Researcher: The target is the bacterial CRISPR-associated endoribonuclease Cas2: MMWLYVMFDLPVLTPDERRRATRFRKTLLDCGFEMAQFSVYLRFCDSKETAETHIRKVQSVLPPAGCVHIITITDKQYGNARIFQGTMQKRPPENPDQLVLL

The starting design is a 73-residue minibinder: GNIFYPNTFEVKTEATLEGLLAVSARALRAQREKLAAGASVEESARELARVFAEHGIELELLKAEAVEVPENQ

This is the structural model for those sequences.
Amino acid sequence: MMWLYVMFDLPVLTPDERRRATRFRKTLLDCGFEMAQFSVYLRFCDSKETAETHIRKVQSVLPPAGCVHIITITDKQYGNARIFQGTMQKRPPENPDQLVLL
Amino acid sequence: GNIFYPNTFEVKTEATLEGLLAVSARALRAQREKLAAGASVEESARELARVFAEHGIELELLKAEAVEVPENQ
């Protein structure tokens, strides 16, 4: 199990740039990511293979300019890290006790 | 040309959503400034990780690539 934490800095000064940024965000939502901040999107993945598939998808839809960073929280960090609560529309299939540890 | 950096990191320490979110905008700004000063892709990705480390979140850089993207893509 792992979480994908996608954070980005995209140009939004021109109408074309804003449209491209909106399209990128929509593509992330269509792929099952949730917005945690305007430029930060999260997705739970139940396997490494699923995570790799979504990483490749993000890479295939990159905007023509800007920076996209993909941070993974692996099974080891999952045991030490917190399951997000209160700001997400989807939860991992894990029990709620991990959410309280935040 | 336009260069895009699809960098991949792994969290090596305990981290919370709140902790990651609190740092993200600053980390992105520092990375942007590093690139503007002429740093390499890897140097800029390491600068992003450095900002997280200042806040107790260790990221391991797994992959840093510069991908030239056509202007109208």
């Amino acid at each position: 199990m792992m979480w994908l934490y996608v954070m980005f800095d995209l140009p939004v000064l021109t109408p074309d740039e804003r449209r491209r940024a909106t399209r990128f965000r929509k593509t992330l939502l269509d792929c099952g990511f949730e917005m945690a901040q305007f430029s930060v999107y999260l997705r739970f993945c139940d396997s490494k293979e699923t995570a790799e598939t979504h990483i490749r998808k993000v890479q295939s839809v990159l905007p023509p300019a800007g920076c996209v960073h993909i941070i993974t929280i692996t099974d080891k960090q999952y045991g030490n890290a917190r399951i997000f609560q209160g700001t997400m529309q989807k939860r991992p299939p894990e029990n709620p006790d991990q959410l309280v540890l935040l | 040309g336009n260069i895009f950096y699809p960098n991949t990191f792994e969290v090596k320490t305990e981290a919370t959503l709140e902790g990651l979110l609190a740092v993200s905008a600053r980390a992105l700004r520092a990375q942007r400034e590093k690139l503007a000063a002429g740093a390499s892709v890897e140097e800029s990705a390491r600068e992003l990780a450095r900002v997280f480390a200042e806040h107790g979140i260790e990221l391991e850089l797994l992959k840093a690539e510069a991908v030239e993207v056509p202007e109208n893509q």

How does it sit?

Modeller: Its first strand pairs with the target strand running from V68 to T72. Its first helix lies across target Y5, M7 and H69 and reaches D9, while its N-terminus meets the target's L62–G66 loop. None of these binders has been made or tested, so every structure and outcome is a prediction.

Researcher: What do the binder swaps F4T and L21S do to the strength of the complex?

Modeller: They are predicted to strengthen it, and both carry forward. Binder F4 spreads over the target's L62–G66 loop and nearby residues. The smaller threonine keeps the L62 contact and hydrogen-bonds to the backbone of target P63 and A65. In the helix, S21 gives up leucine's packing but adds a backbone hydrogen bond to target Q37. Polar bonds may compensate for lost packing, though neither swap can be credited alone.

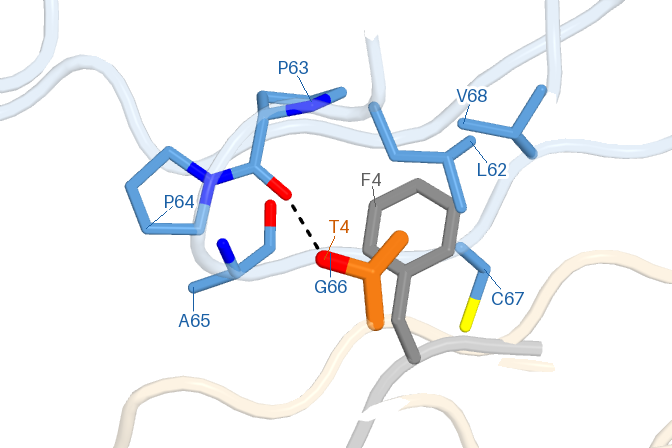
F4T beside target L62 through V68, with the old side chain gray, the new one orange and target residues blue. Only one of the repeated predictions is pictured each time, with dashes for its possible hydrogen bonds; the text goes by what most predictions agree on, which may be fewer bonds.

Researcher: Is V11H better, worse or the same as the best design so far?

Modeller: Far worse, by prediction. Binder V11 ends the first strand, pairing with target T72 and resting against I73. With histidine, the binder cannot be placed reliably. A polar ring may fit this spot poorly.

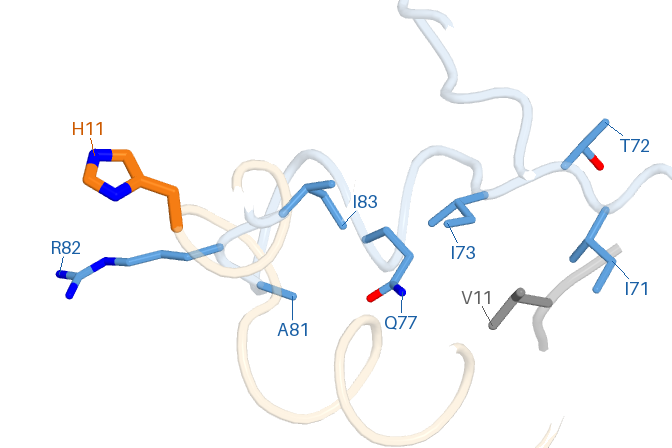
V11H, laid onto the earlier pose, near target T72, I73 and Q77.

Researcher: In which direction do V11L and L28R push binding?

Modeller: Upward in the prediction, so both stay. Binder L11 keeps valine's contacts and also engages target Q77. In the helix, R28 still lies against target M7 and F8, adding a hydrogen bond to the F8 backbone and a salt bridge with D9. Arginine's nonpolar stem and charged tip plausibly suit that patch, but the gain belongs to the pair.

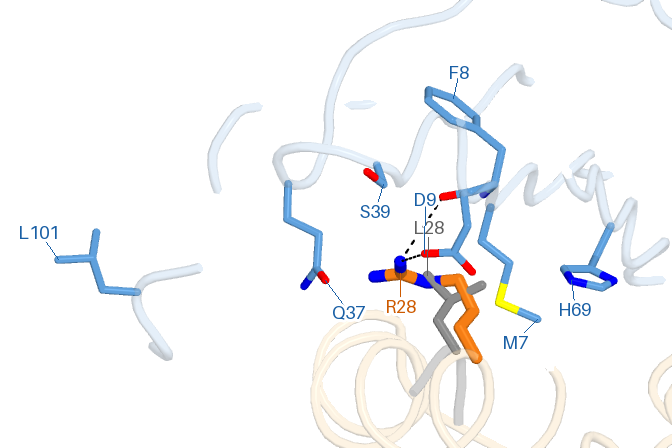
L28R with target M7, F8 and D9.

Researcher: I'm thinking about N2Y. Is it worth it?

Modeller: Probably not; binding is predicted to fall steeply. Near the N-terminus, binder N2 touches target P64. Tyrosine engages much more of that loop, but the binder shifts, and its I3 and T4 lose hydrogen bonds there. The ring may be displacing its own neighbours.

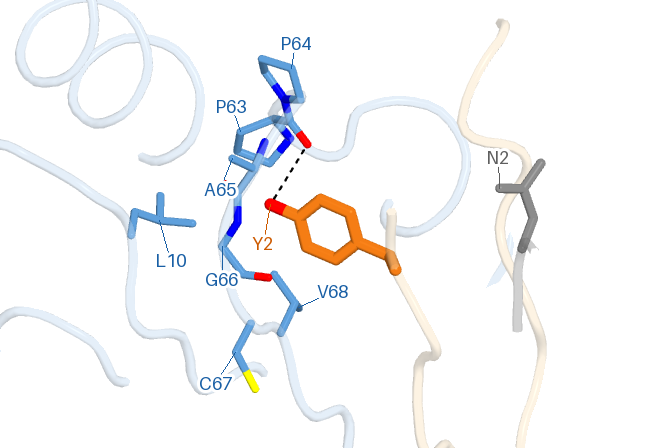
N2Y at target P63 through G66, with the old binder laid onto the new pose.

Researcher: Where does a candidate with L20A and R32K land relative to the best design so far?

Modeller: Far below it in predicted binding. Both swaps are in the first helix. Alanine hardly reaches target Y5, where leucine rests, and lysine keeps the salt bridge to target D9 without arginine's packing. The binder also shifts. Either loss could contribute.

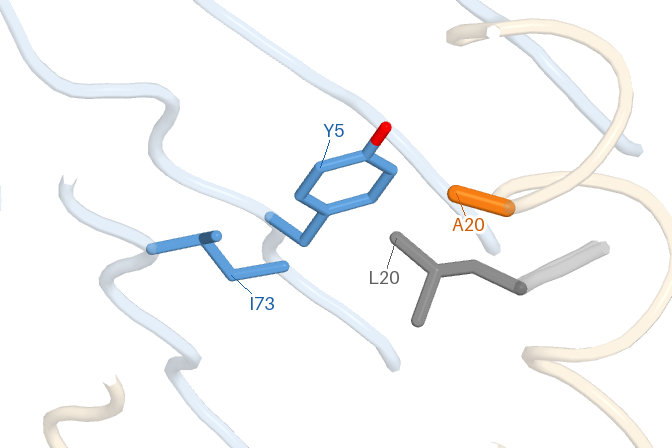
L20A near target Y5 and I73.

Researcher: What does T16Q do to the complex?

Modeller: It is predicted to weaken it greatly. Binder T16, in the loop before the first helix, only grazes target A81, yet glutamine leaves no dependable binding arrangement. The contacts don't explain this.

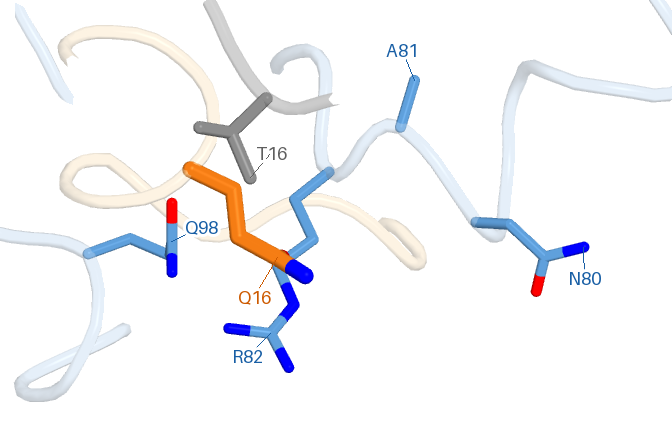
T16Q, laid onto the earlier pose, near target N80, A81 and R82.

Researcher: Is T8R better, worse or the same?

Modeller: Worse for predicted binding. Binder T8, on the first strand, rests against target I70. Arginine instead touches target I55 and forms a salt bridge with E52, while binder F9 loses a hydrogen bond to target T72 and binder Q31 loses packing. The new charge pair apparently doesn't cover those costs.

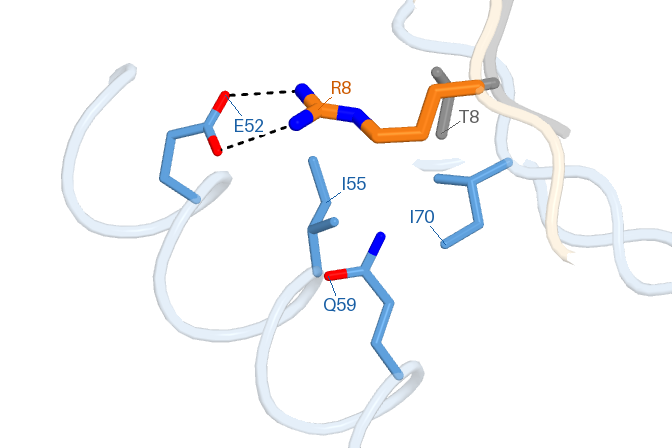
T8R among target E52, I55 and I70.

Researcher: Which way does L20P push binding?

Modeller: Sharply downward, as modelled. Leucine sits against target Y5, whereas the proline candidate has no reliable placement. Proline lacks the backbone NH that helices use for hydrogen bonding, so it may distort the first helix.

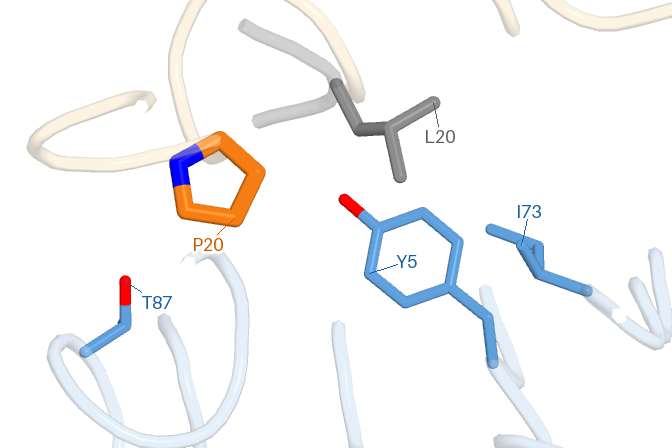
L20P near target Y5, I73 and T87.

Researcher: Are N7Y and T16M worth making together?

Modeller: Probably not; a large drop is predicted. Binder N7 pairs with target V68 and I70 and hydrogen-bonds to H69. Tyrosine loses the H69 bond and pairs with I70 and T72, so the strand slips out of its former register. Binder M16 merely brushes target R82 and I83. The slip is a plausible cause, but neither swap is isolated.

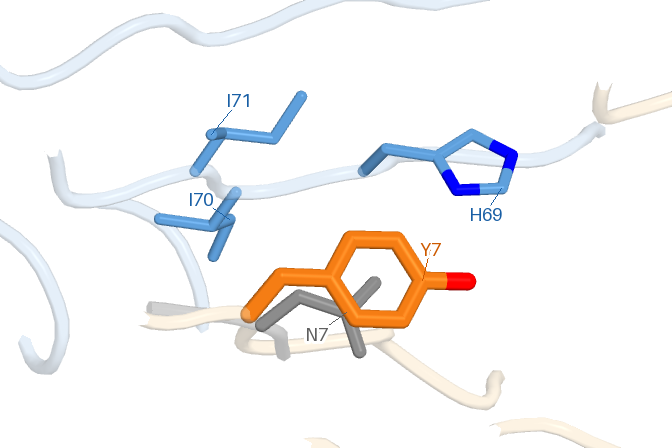
N7Y by target H69, I70 and I71, with the old binder laid onto the new pose.

Researcher: Where does K12E with T16S land?

Modeller: Far below the best design so far, in the prediction. Both are loop swaps. Binder K12 skims target Q77, whereas E12 forms a salt bridge with target K76, and binder S16 has no lasting contact. The binder shifts, and its F9 and L11 lose hydrogen bonds to target T72 and Q77. Perhaps the new bridge pulls the strand's end askew.

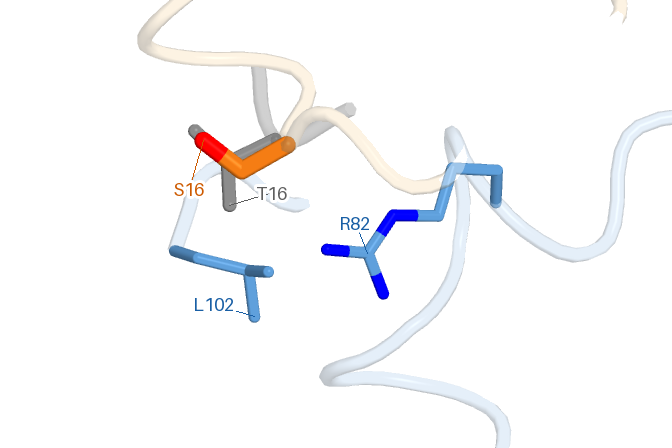
T16S with target R82 and L102, the old binder laid onto the new pose.

Researcher: What does L20W do to the strength of the complex?

Modeller: It weakens it severely, by prediction. Tryptophan keeps target Y5 and reaches M7 and I71 too, but binder T4, T8 and L17 each lose a contact. The bulky ring may keep the rest of the binder from seating.

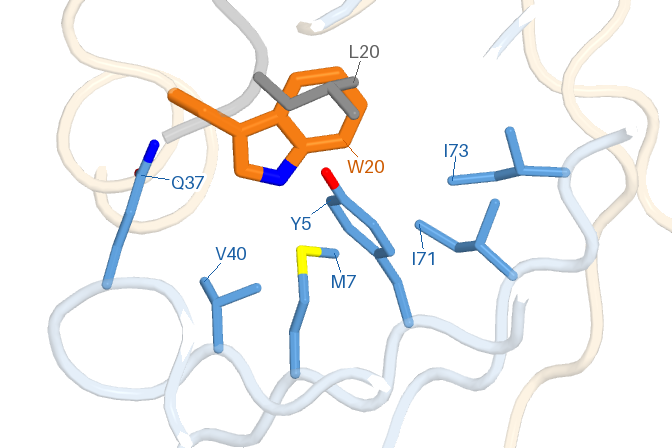
L20W among target Y5, M7 and I71.

Researcher: Is L35R better, worse or the same?

Modeller: Predicted to be much worse. Binder L35, late in the first helix, lightly touches target C67. Arginine finds no stable partner, and binder T4 and T8 lose some packing. Those small changes don't readily explain so large a fall.

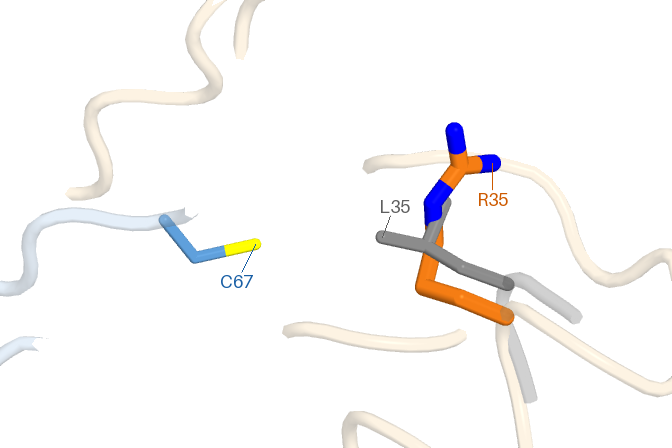
L35R near target C67.

Researcher: In which direction do I3Y and T4I move binding?

Modeller: Steeply downward, as computed. At the start of the first strand, Y3 loses the backbone pairing that I3 makes with target P64. Binder I4 still lies against that loop, but threonine's hydrogen bonds to its backbone are gone. Isoleucine's lack of a hydroxyl may matter, though either swap could be responsible.

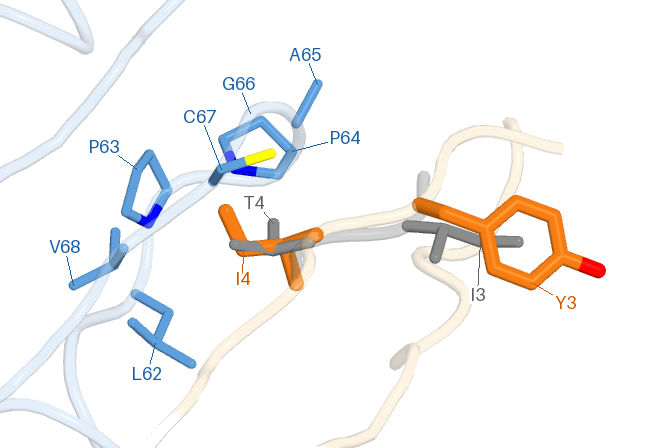
T4I and I3Y along target L62 through V68.

Researcher: What about Q31F? Worth it?

Modeller: Probably, yes. A gain is predicted, and the swap is kept. In the first helix, Q31 lies against target C67 and H69 and hydrogen-bonds to the latter. Phenylalanine drops that bond but keeps both neighbours, and binder T4 gains contact with target G66. A flat nonpolar ring seems to suit this surface better than an amide.

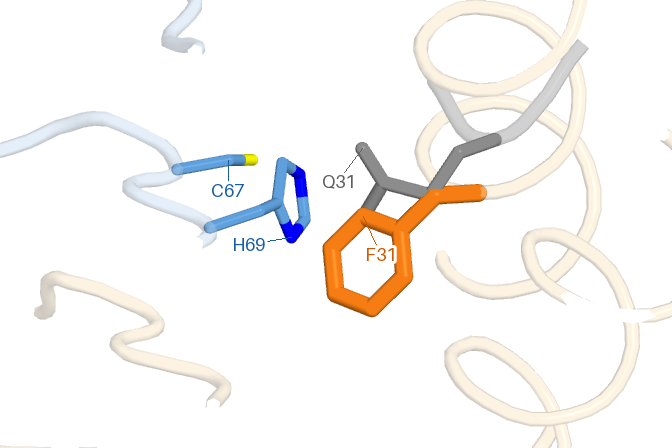
Q31F against target C67 and H69.

Researcher: Where does T16S alone land?

Modeller: On par with the best design so far in predicted binding, so threonine stays. Binder T16 has no persistent contact in this design, and serine only brushes target Y78. That points to K12E as the trouble in the earlier pair, although the background now includes F31.

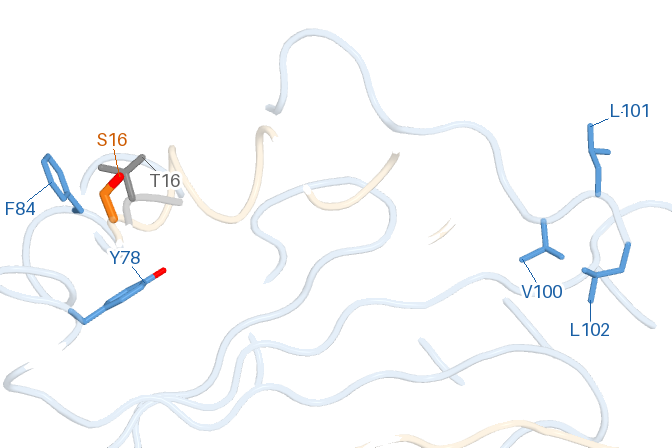
T16S near target Y78 and F84.

Researcher: What does E71D do to the complex?

Modeller: Nothing notable is predicted, and E71 stays. In the binder's tail, either acid only grazes target R20 and P64, so shortening the side chain presumably changes little.

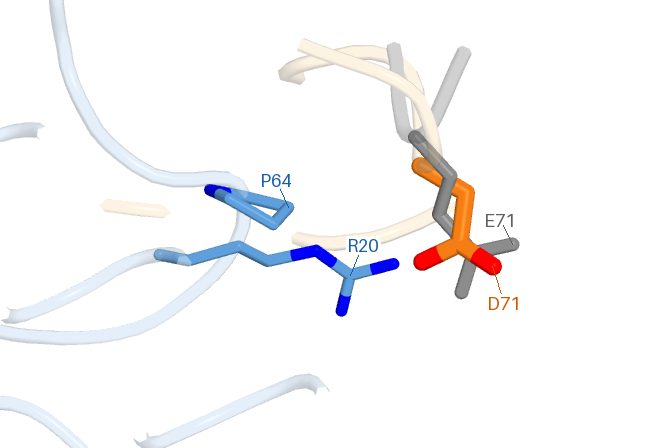
E71D near target R20 and P64.

Researcher: Is a candidate with K12R and E14K better, worse or the same?

Modeller: Far worse, as modelled. Both original loop residues make only faint contact with target Q77, and the candidate cannot be positioned with confidence. The charge reversal at binder position 14 might matter, but the contacts give no clear reason.

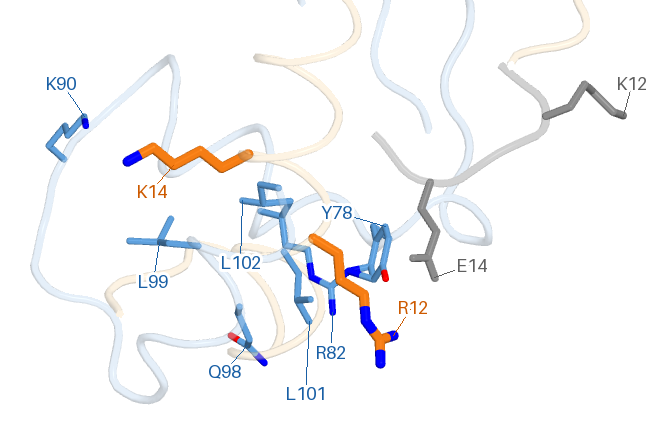
K12R and E14K, laid onto the earlier pose, with target Y78, R82 and K90.

Researcher: Which way does P6F push binding?

Modeller: Upward in the prediction, and it is kept. Binder P6, on the first strand, touches only target L62. Phenylalanine reaches target I55, V58, Q59, V68 and I70 as well, in a largely hydrophobic pocket between helix and strand. Filling it probably outweighs the hydrogen bond that binder T4 loses to target P64. Removing proline may also favor the strand.

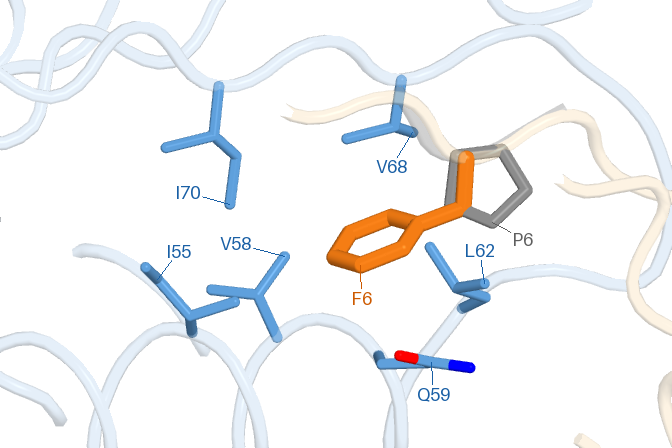
P6F among target I55, V58, Q59, L62, V68 and I70.

Researcher: Which design is best overall?

Modeller: The one carrying F4T, P6F, V11L, L21S, L28R and Q31F, which is predicted to bind far better than the start: GNITYFNTFELKTEATLEGLSAVSARARRAFREKLAAGASVEESARELARVFAEHGIELELLKAEAVEVPENQ

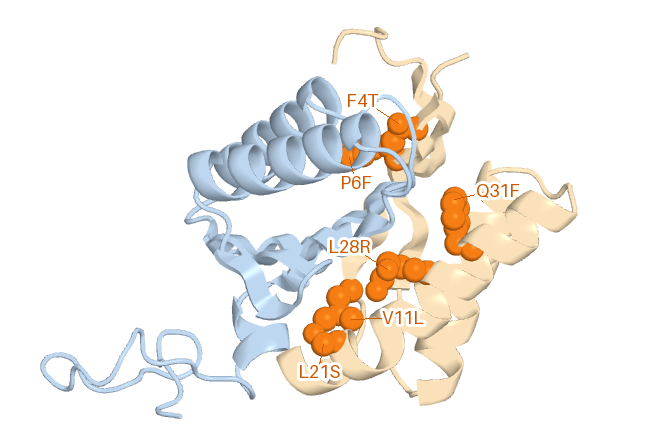
The final complex, with the target pale blue, the binder pale orange and side chains that differ from the start as orange spheres.

Researcher: So what does this target want from a binder?

Modeller: The predictions favor a strand paired in register along target P64 to T72. On that strand, they favor a small hydrogen-bond donor at position 4 for the target loop's backbone, an aromatic at 6 for the hydrophobic pocket, asparagine at 7 for target H69, and an aliphatic residue at 11 against target I73.

On the binder's helix, they favor leucine at 20 against target Y5, arginines at 28 and 32 around target D9, and phenylalanine at 31 over target C67 and H69, with serine accommodated at 21. The gains at 6 and 31 come from single swaps, while the preferences at 4, 7, 21, 28 and 32 rest on paired ones.

They disfavor tyrosine at binder position 2, histidine at 11, glutamine at 16, proline or tryptophan at 20, and arginine at 8 or 35, and they suggest caution with charge reversals at 12 and 14. Extra bulk or a new salt bridge is not predicted to help when it shifts the binder or costs it several established contacts.